# Refining a nanobody against a Pontibacter nitroreductase

Target nitroreductase sequence: MATSTENKIAVHQLIESRWSPRAFTNESVSEEQMETLFEAARWAPSAMNEQPWRFIYATKENREAFDKLFSCLVEGNSWAKNASALFITVAKKNYDFNGKLNSVALHDVGLATGNILLQATDMGLHVHLMGGYDAARAQVVLGIPEGFEPVAMGAVGYAGDPESLPEGLKTRELAPRQRKPLSELAFKGEWNQQ

Starting nanobody sequence: QVQLQESGGGLVQPGGSLRLSCAASGSGFEKYYVGWYRQDPGKGRELVALILKTGIGAYAGSVKGRFTISRDNAKNTVYLEMSSLKPEDTAVYYCNANRLLSEYESLDFWGQGTQVTVSS

The predicted pose of the binder on its target:
Amino acid sequence: MATSTENKIAVHQLIESRWSPRAFTNESVSEEQMETLFEAARWAPSAMNEQPWRFIYATKENREAFDKLFSCLVEGNSWAKNASALFITVAKKNYDFNGKLNSVALHDVGLATGNILLQATDMGLHVHLMGGYDAARAQVVLGIPEGFEPVAMGAVGYAGDPESLPEGLKTRELAPRQRKPLSELAFKGEWNQQ
Amino acid sequence: QVQLQESGGGLVQPGGSLRLSCAASGSGFEKYYVGWYRQDPGKGRELVALILKTGIGAYAGSVKGRFTISRDNAKNTVYLEMSSLKPEDTAVYYCNANRLLSEYESLDFWGQGTQVTVSS
């Protein structure tokens, strides 16, 4: 296997080191730590400064709230029951100033969520985002009102021992990190131009 | 495989109460999330109440404070206590037992439904 340490484009340590474990330790995450994550989210940019992101969360010490969040996850994400906290990201669909659809609301929620990931990494925490949840159930179970829609769920905690996972998930946890070549993602001037 | 039979529907005046029952047959009923859904003509089914495996109930905003879901695993039965009923609560009510297998697939078992009519 070829190794390459030359010509690597440098990025911030937090961006490079961030990763999404499924194995978590039993260590608790405090309310103050969760507030810090959402403070980081609060500083994301948004169209018209609309700030369309909302977050519903629970640490595992809030059993009822945690169980409600967990009930929204598909069985393939059952490992998340061992996280120290769960959250769901929610988008406000329309602009306040004219009532019209904010076509970039989900995009802007993604920017806020990206800040959460980096903030967590800086604090020695890890976040695993999940698309495997039932949005219609989340709407009802979490009391999300009309005009708002679920976007993604997340598990928060300290990285644990991959041996605690079922074999299929352990294999994924231990897999080498891979990224597509930059030439497949960034094009000069037109689609697929180099 | 789980089979579900609803009962307890009927005609009631506004402000009245009804108790719906969902009796299950088959094995493993305690391992499912169980919910009550309702359906207006021409619309999809909407989740009204869900009981978690721990016994905690969750409710749609339109019924919160008026409806209570409960579970008796010894009898394989889930109940929906409905109080302060409104004409808007008129619908066919369905019991559902489910497992969310993936983001594209759930295993769902439905009853045949029971009519609730709240006449003004």

Numbering runs sequentially along each chain, not by an antibody scheme. On the target, the site comprises helical residues Glu64, Asp67, Lys68, Ser71, Cys72, Ala136, Arg137, Val140 and Val141, with loop residues Leu73 to Gly76, Gly131, Gly132 and Asp134.

Each step makes substitutions in the nanobody's parent sequence, the best design up to that point. All structures and effects are computed, not measured in an assay.

## Step 1: Tyr33His + Ala58Ser

Tyr33 in CDR1 rests against target Ser71, and Ala58 in CDR2 against target Val141. With these substitutions, predicted binding comes out far weaker than for the parent sequence. The variant has no reliable pose, so neither change can be singled out.

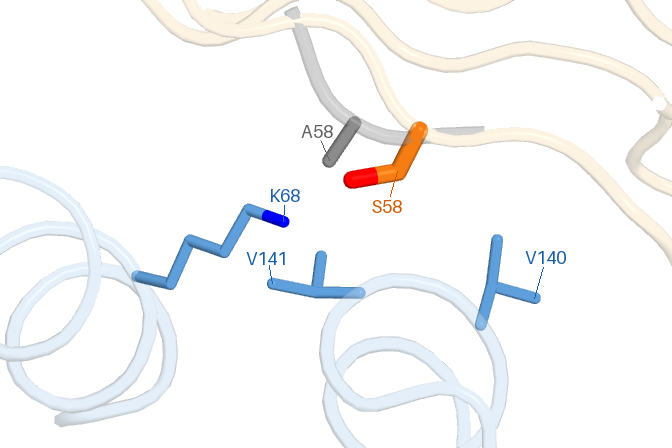
Ala58Ser near target Lys68, Val140 and Val141, with the old side chain gray, the new one orange and target residues blue. Throughout, dashed lines are the polar contacts of just the one model drawn; the text counts only contacts that most of the models share.

## Step 2: Gly57Asn + Leu100Asp + Ser102Thr + Glu103Pro

Gly57 grazes target Lys68. In CDR3, Leu100 packs against target Val74, Asp134 and Arg137 and shares a backbone hydrogen bond with Glu75. Ser102 brushes target Val74, and Glu103 lies against target Gly132.

The computed effect is strongly unfavorable, and the binder's placement becomes uncertain. Burying a carboxylate near target Asp134 may be costly, and proline could distort the loop.

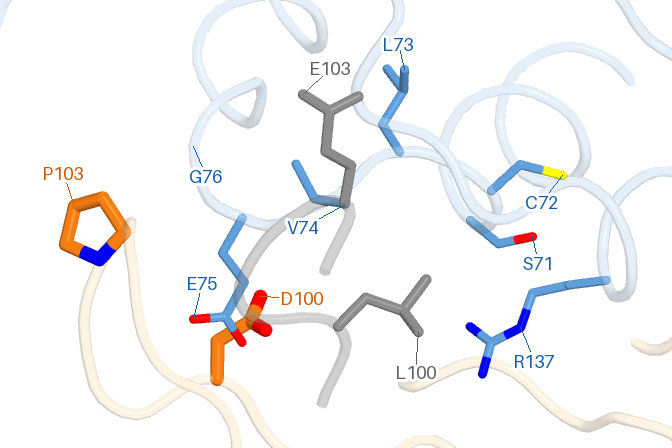
Leu100Asp + Glu103Pro laid onto the parent's pose, beside target Ser71 to Gly76 and Arg137.

## Step 3: Leu50Ile + Gly57Phe + Ala58Leu + Leu101Tyr

Leu50 in CDR2 contacts target Arg137, Gly57 skims target Lys68, and Ala58 meets target Val141. Leu101 lies at the fringe of target Val74 to Gly76.

The modelled binder holds the target far less firmly, with no dependable pose. Three residues grow considerably, so crowding is plausible.

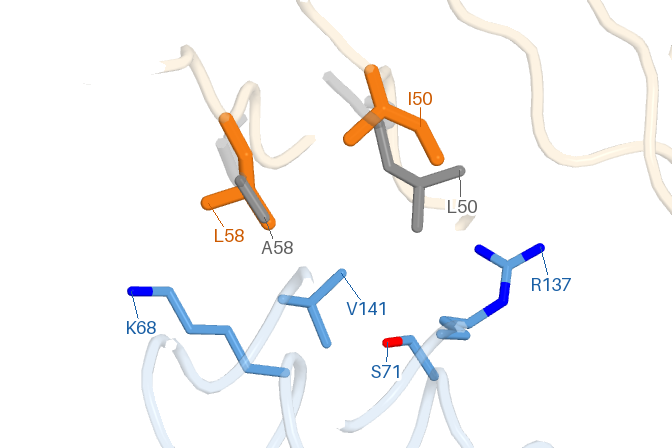
Ala58Leu + Leu50Ile with target Lys68, Ser71, Arg137 and Val141.

## Step 4: Arg99Ile + Leu101Phe

Arg99 in CDR3 packs against target Glu75 and forms a salt bridge with it, while Leu101 only grazes that loop. What follows is a large predicted impairment, and no convincing complex emerges. Isoleucine cannot pair with a carboxylate, which may contribute, as may the added ring.

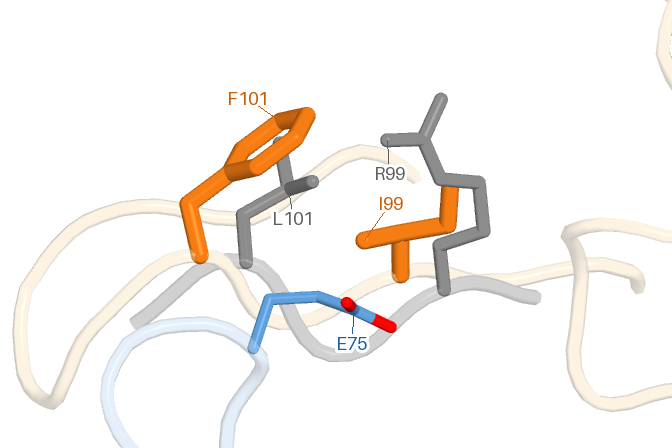
Leu101Phe + Arg99Ile beside target Glu75.

## Step 5: Leu50Trp + Thr54Lys

Leu50 leans on target Arg137, and Thr54 in CDR2 is only just in reach of target Asp67. Computed binding is much weaker than the parent's, and the pose is unresolved. Lysine could in principle pair with the aspartate, but tryptophan may be too large for position 50.

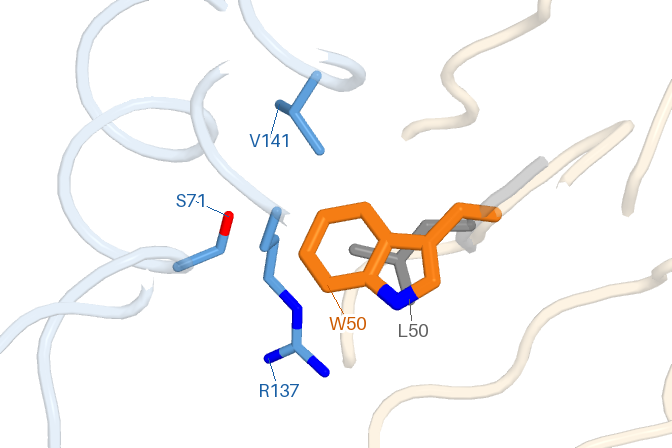
Leu50Trp among target Ser71, Arg137 and Val141.

## Step 6: Tyr33Phe + Leu52Tyr + Leu100His

Tyr33 touches target Ser71, Leu52 in CDR2 spans target Asp67, Lys68 and Ser71, and Leu100 sits between target Val74, Asp134 and Arg137.

The predicted effect is highly unfavorable, leaving no trustworthy contacts to inspect. Flat, partly polar rings may fit poorly where the leucines sit.

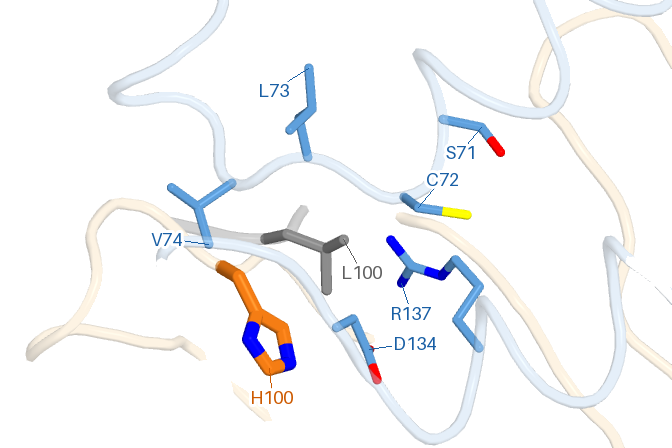
Leu100His with target Ser71 to Val74, Asp134 and Arg137.

## Step 7: Ala58Ser

Ala58 presents its methyl group to target Val141. With serine there, the binder is predicted to hold the target less firmly.

Ser58 keeps that contact, and binder Glu103 gains a hydrogen bond to the backbone of target Gly132. The new hydroxyl, however, finds no partner on the target, and an unpaired polar group beside valine probably carries a cost.

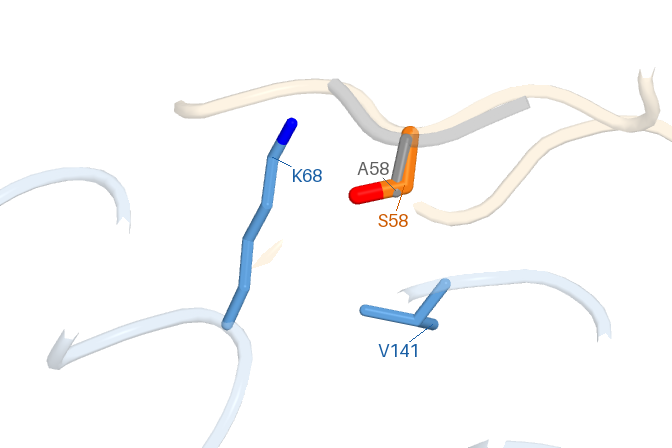
Ala58Ser near target Lys68 and Val141.

## Step 8: Leu52Asn + Ile56Val + Gly57Ala + Leu100Asp

In CDR2, Leu52 covers target Asp67, Lys68 and Ser71, Ile56 meets target Glu64, and Gly57 brushes target Lys68. Leu100 packs on target Val74, Asp134 and Arg137.

A severe computed impairment follows, without a settled pose. Making both leucines polar and shortening Ile56 likely removes useful packing.

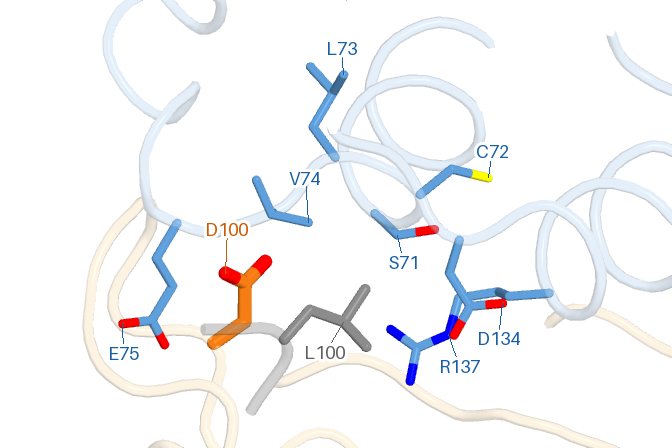
Leu100Asp laid onto the parent's pose, near target Ser71 to Glu75, Asp134 and Arg137.

## Step 9: Leu52Ile + Ala58Ser + Tyr59Val + Asn98Tyr

Leu52 lies on target Asp67, Lys68 and Ser71, and Ala58 on target Val141. Tyr59 skims target Val140, while Asn98 in CDR3 hydrogen-bonds to target Arg137. Predicted binding comes out stronger, and this variant becomes the parent sequence.

Ile52 keeps the leucine's partners, and Val59 remains peripheral. Ser58 now packs against target Val140 and Val141 and hydrogen-bonds to the Val141 backbone. Tyr98 packs against target Arg137, which also gains a hydrogen bond from binder Tyr37 and contact with binder Leu47. Binder Leu50 reaches target Val141. In exchange, Arg99 loses its packing on target Glu75, and Leu100 its contact with target Arg137.

Serine's new hydrogen bond may explain the contrast with step 7, but the gain belongs to the four substitutions together.

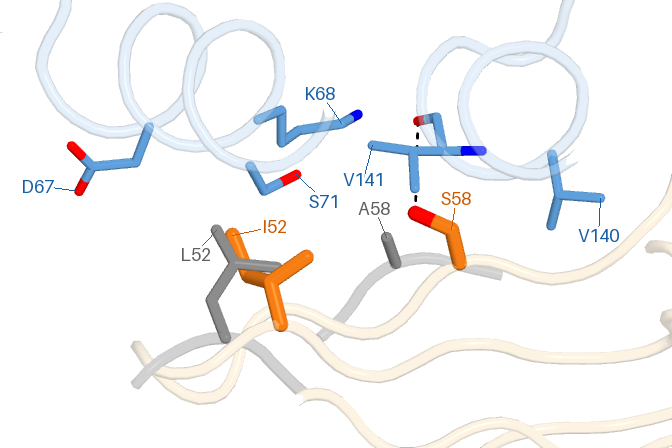
Leu52Ile + Ala58Ser with target Asp67, Lys68, Ser71, Val140 and Val141.

## Step 10: Ile52Leu + Ser58Ala

Ile52 contacts target Asp67, Lys68 and Ser71, while Ser58 engages both target valines and the Val141 backbone. The modelled effect of reverting them is unfavorable.

Leu52 retains the same partners, but Ala58 loses target Val140 and the hydrogen bond. That suggests serine is useful in this setting, although the isoleucine's shape may also matter.

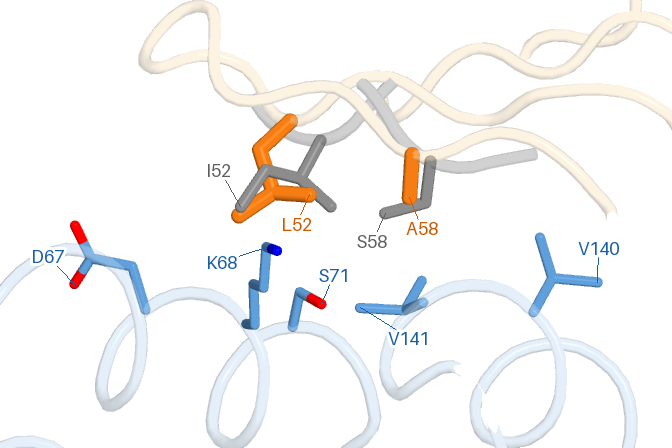
Ile52Leu + Ser58Ala with target Asp67, Lys68, Ser71, Val140 and Val141.

## Step 11: Leu100Ile + Ser102Gly + Glu103Ala

Leu100 packs on target Val74 and Asp134 and bonds backbone to backbone with Glu75. Ser102 grazes target Val74, and Glu103 packs against and hydrogen-bonds to target Gly132.

The binder's predicted hold is far looser, with no clear placement. Different branching, a more flexible backbone and the loss of the glutamate could each unsettle CDR3.

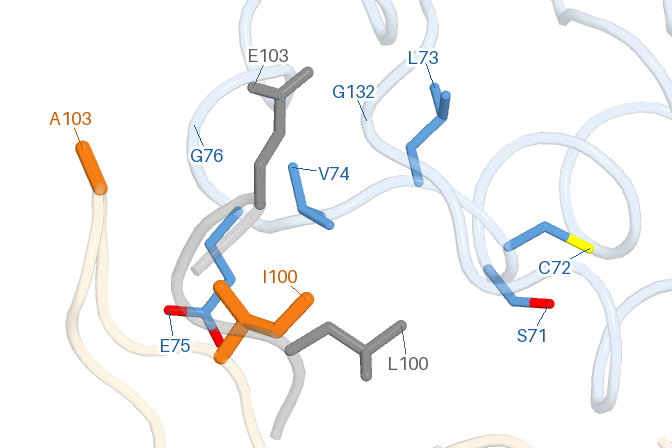
Leu100Ile + Glu103Ala laid onto the parent's pose, beside target Ser71 to Gly76 and Gly132.

## Step 12: Tyr33Glu + Leu50Phe + Leu100Gly

Tyr33 meets target Ser71, Leu50 meets target Arg137 and Val141, and Leu100 lies against target Val74, Glu75 and Asp134.

The result is a major computed impairment and no credible pose. Glycine presumably leaves a gap, while phenylalanine may crowd position 50.

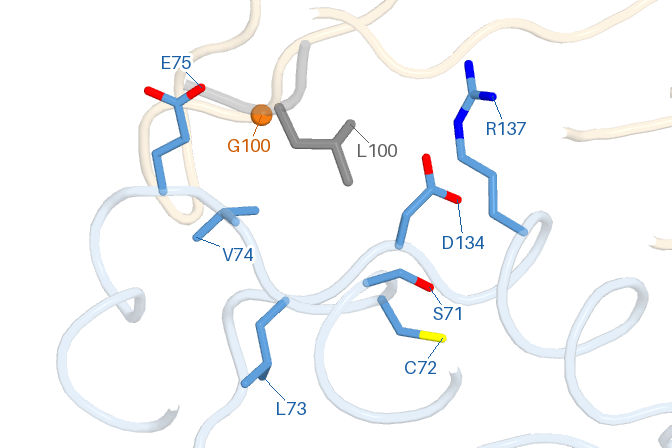
Leu100Gly near target Ser71 to Glu75, Asp134 and Arg137.

## Step 13: Val59Tyr

Val59 makes only glancing contact with target Val140. With tyrosine restored, predicted binding is far weaker and the pose becomes unreliable.

The contacts do not explain this, particularly as the starting design accommodates Tyr59. The preference for valine appears to depend on the other substitutions from step 9.

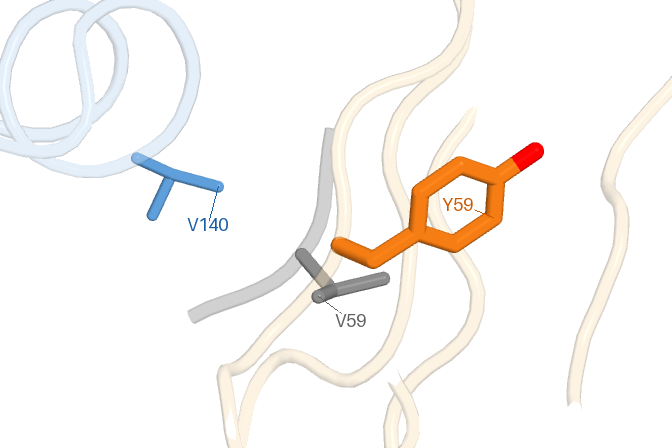
Val59Tyr beside target Val140.

## Step 14: Leu50Ile

Leu50 packs against target Arg137 and Val141. The computed effect is favorable, and Ile50 enters the parent sequence.

Its partners are unchanged, so branching nearer the backbone may simply fit better. The same substitution is part of step 3, which suggests that the accompanying changes or the earlier background account for the loss there.

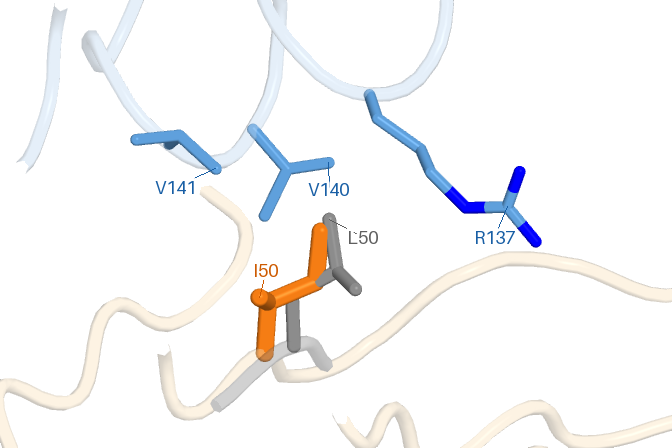
Leu50Ile with target Arg137, Val140 and Val141.

## Step 15: Arg99His

Arg99 forms a salt bridge with target Glu75. With histidine, the modelled binder holds the target less firmly.

His99 packs against the glutamate and hydrogen-bonds to it, while binder Glu103 loses contact with target Gly131. A shorter, mostly neutral side chain seems a poor replacement for the charge pair, consistent with step 4.

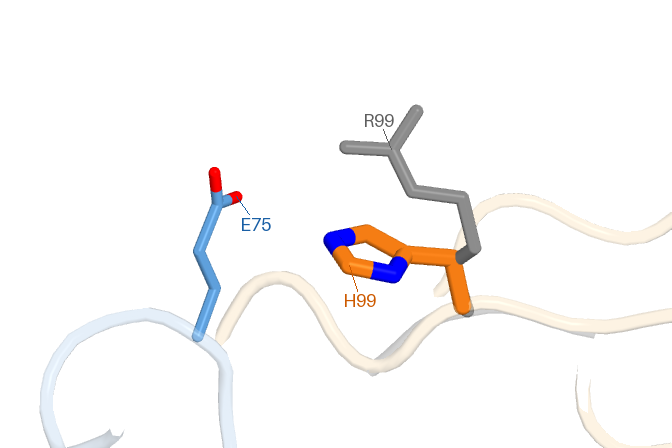
Arg99His beside target Glu75.

## Step 16: Tyr33Ser + Thr54Val

Tyr33 rests on target Ser71, and Thr54 hardly reaches target Asp67. What follows is a predicted enhancement, and both substitutions are carried forward.

Ser33 makes no consistent target contact, but Val54 now packs on target Asp67, and binder Ile50 extends to target Val140. Swapping threonine's hydroxyl for a methyl may improve packing, or removing the ring may let CDR2 settle closer. Either way, tyrosine is dispensable here.

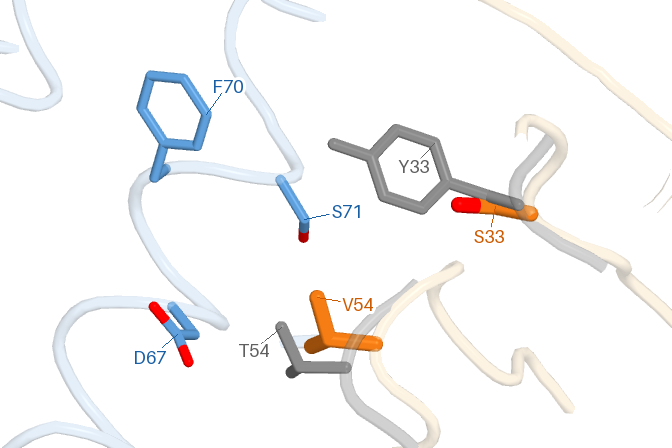
Thr54Val + Tyr33Ser with target Asp67, Phe70 and Ser71.

## Step 17: Ser33His + Asn96Asp + Leu101Ile

Ser33 has no lasting partner, Asn96 hydrogen-bonds to target Arg137, and Leu101 skims target Val74 to Gly76. Predicted binding comes out stronger, and all three substitutions are kept.

His33 restores contact with target Ser71, Asp96 forms a salt bridge with target Arg137, and Ile101 stays marginal. Adding charge with little change in shape is an attractive explanation, though Asp96 is not tested alone.

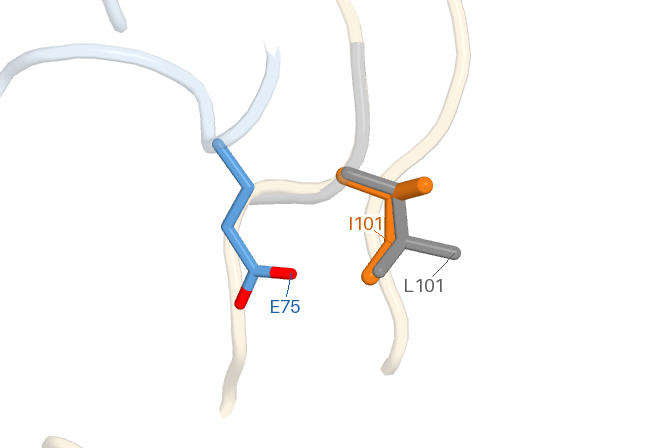
Leu101Ile beside target Glu75.

## The resulting design

The step 17 variant is the best overall, with a confidently modelled interface and far stronger predicted binding than the start. It carries Tyr33His + Leu50Ile + Leu52Ile + Thr54Val + Ala58Ser + Tyr59Val + Asn96Asp + Asn98Tyr + Leu101Ile.

Final nanobody sequence: QVQLQESGGGLVQPGGSLRLSCAASGSGFEKYHVGWYRQDPGKGRELVAIIIKVGIGSVAGSVKGRFTISRDNAKNTVYLEMSSLKPEDTAVYYCDAYRLISEYESLDFWGQGTQVTVSS

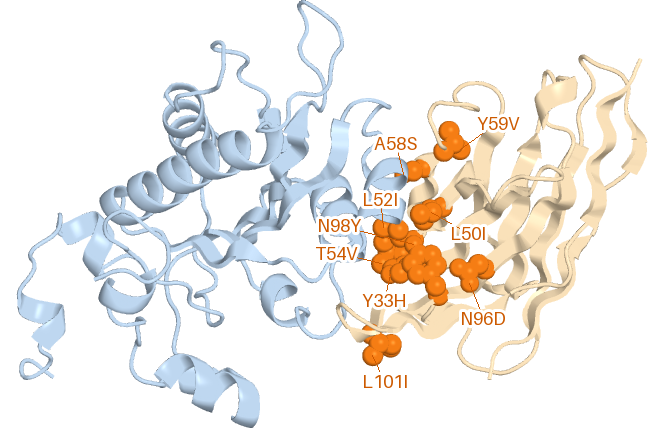
The final complex, with the target pale blue, the binder pale orange and side chains that differ from the start as orange spheres.

## What this target wants from a binder

The predictions favor surrounding target Arg137 with complementary groups: salt bridges from binder Asp96 and Asp108, a hydrogen bond from Tyr37, and packing from Leu47, Ile50 and Tyr98.

Along the target helices, they favor branched aliphatic side chains. Binder Leu47 and Ile50 cover the patch at target Val140 and Val141, while Ile52, Val54 and Ile56 cover the stretch from target Glu64 to Ser71. Serine suits binder position 58 when it can hydrogen-bond to the target backbone, and valine is preferred at 59 in that setting. Position 33 is more permissive.

At the target loops, the models favor binder Arg99 opposite Glu75, Leu100 against Cys72, Val74 and Asp134, and Glu103 against Gly131 and Gly132.

The predictions argue against removing the charge at binder position 99, leaving an unpaired hydroxyl at 58, or restoring Tyr59 in the refined background. Aromatic rings at 50 and replacements of Leu100 also accompany large predicted losses, although they are only ever tried alongside other substitutions.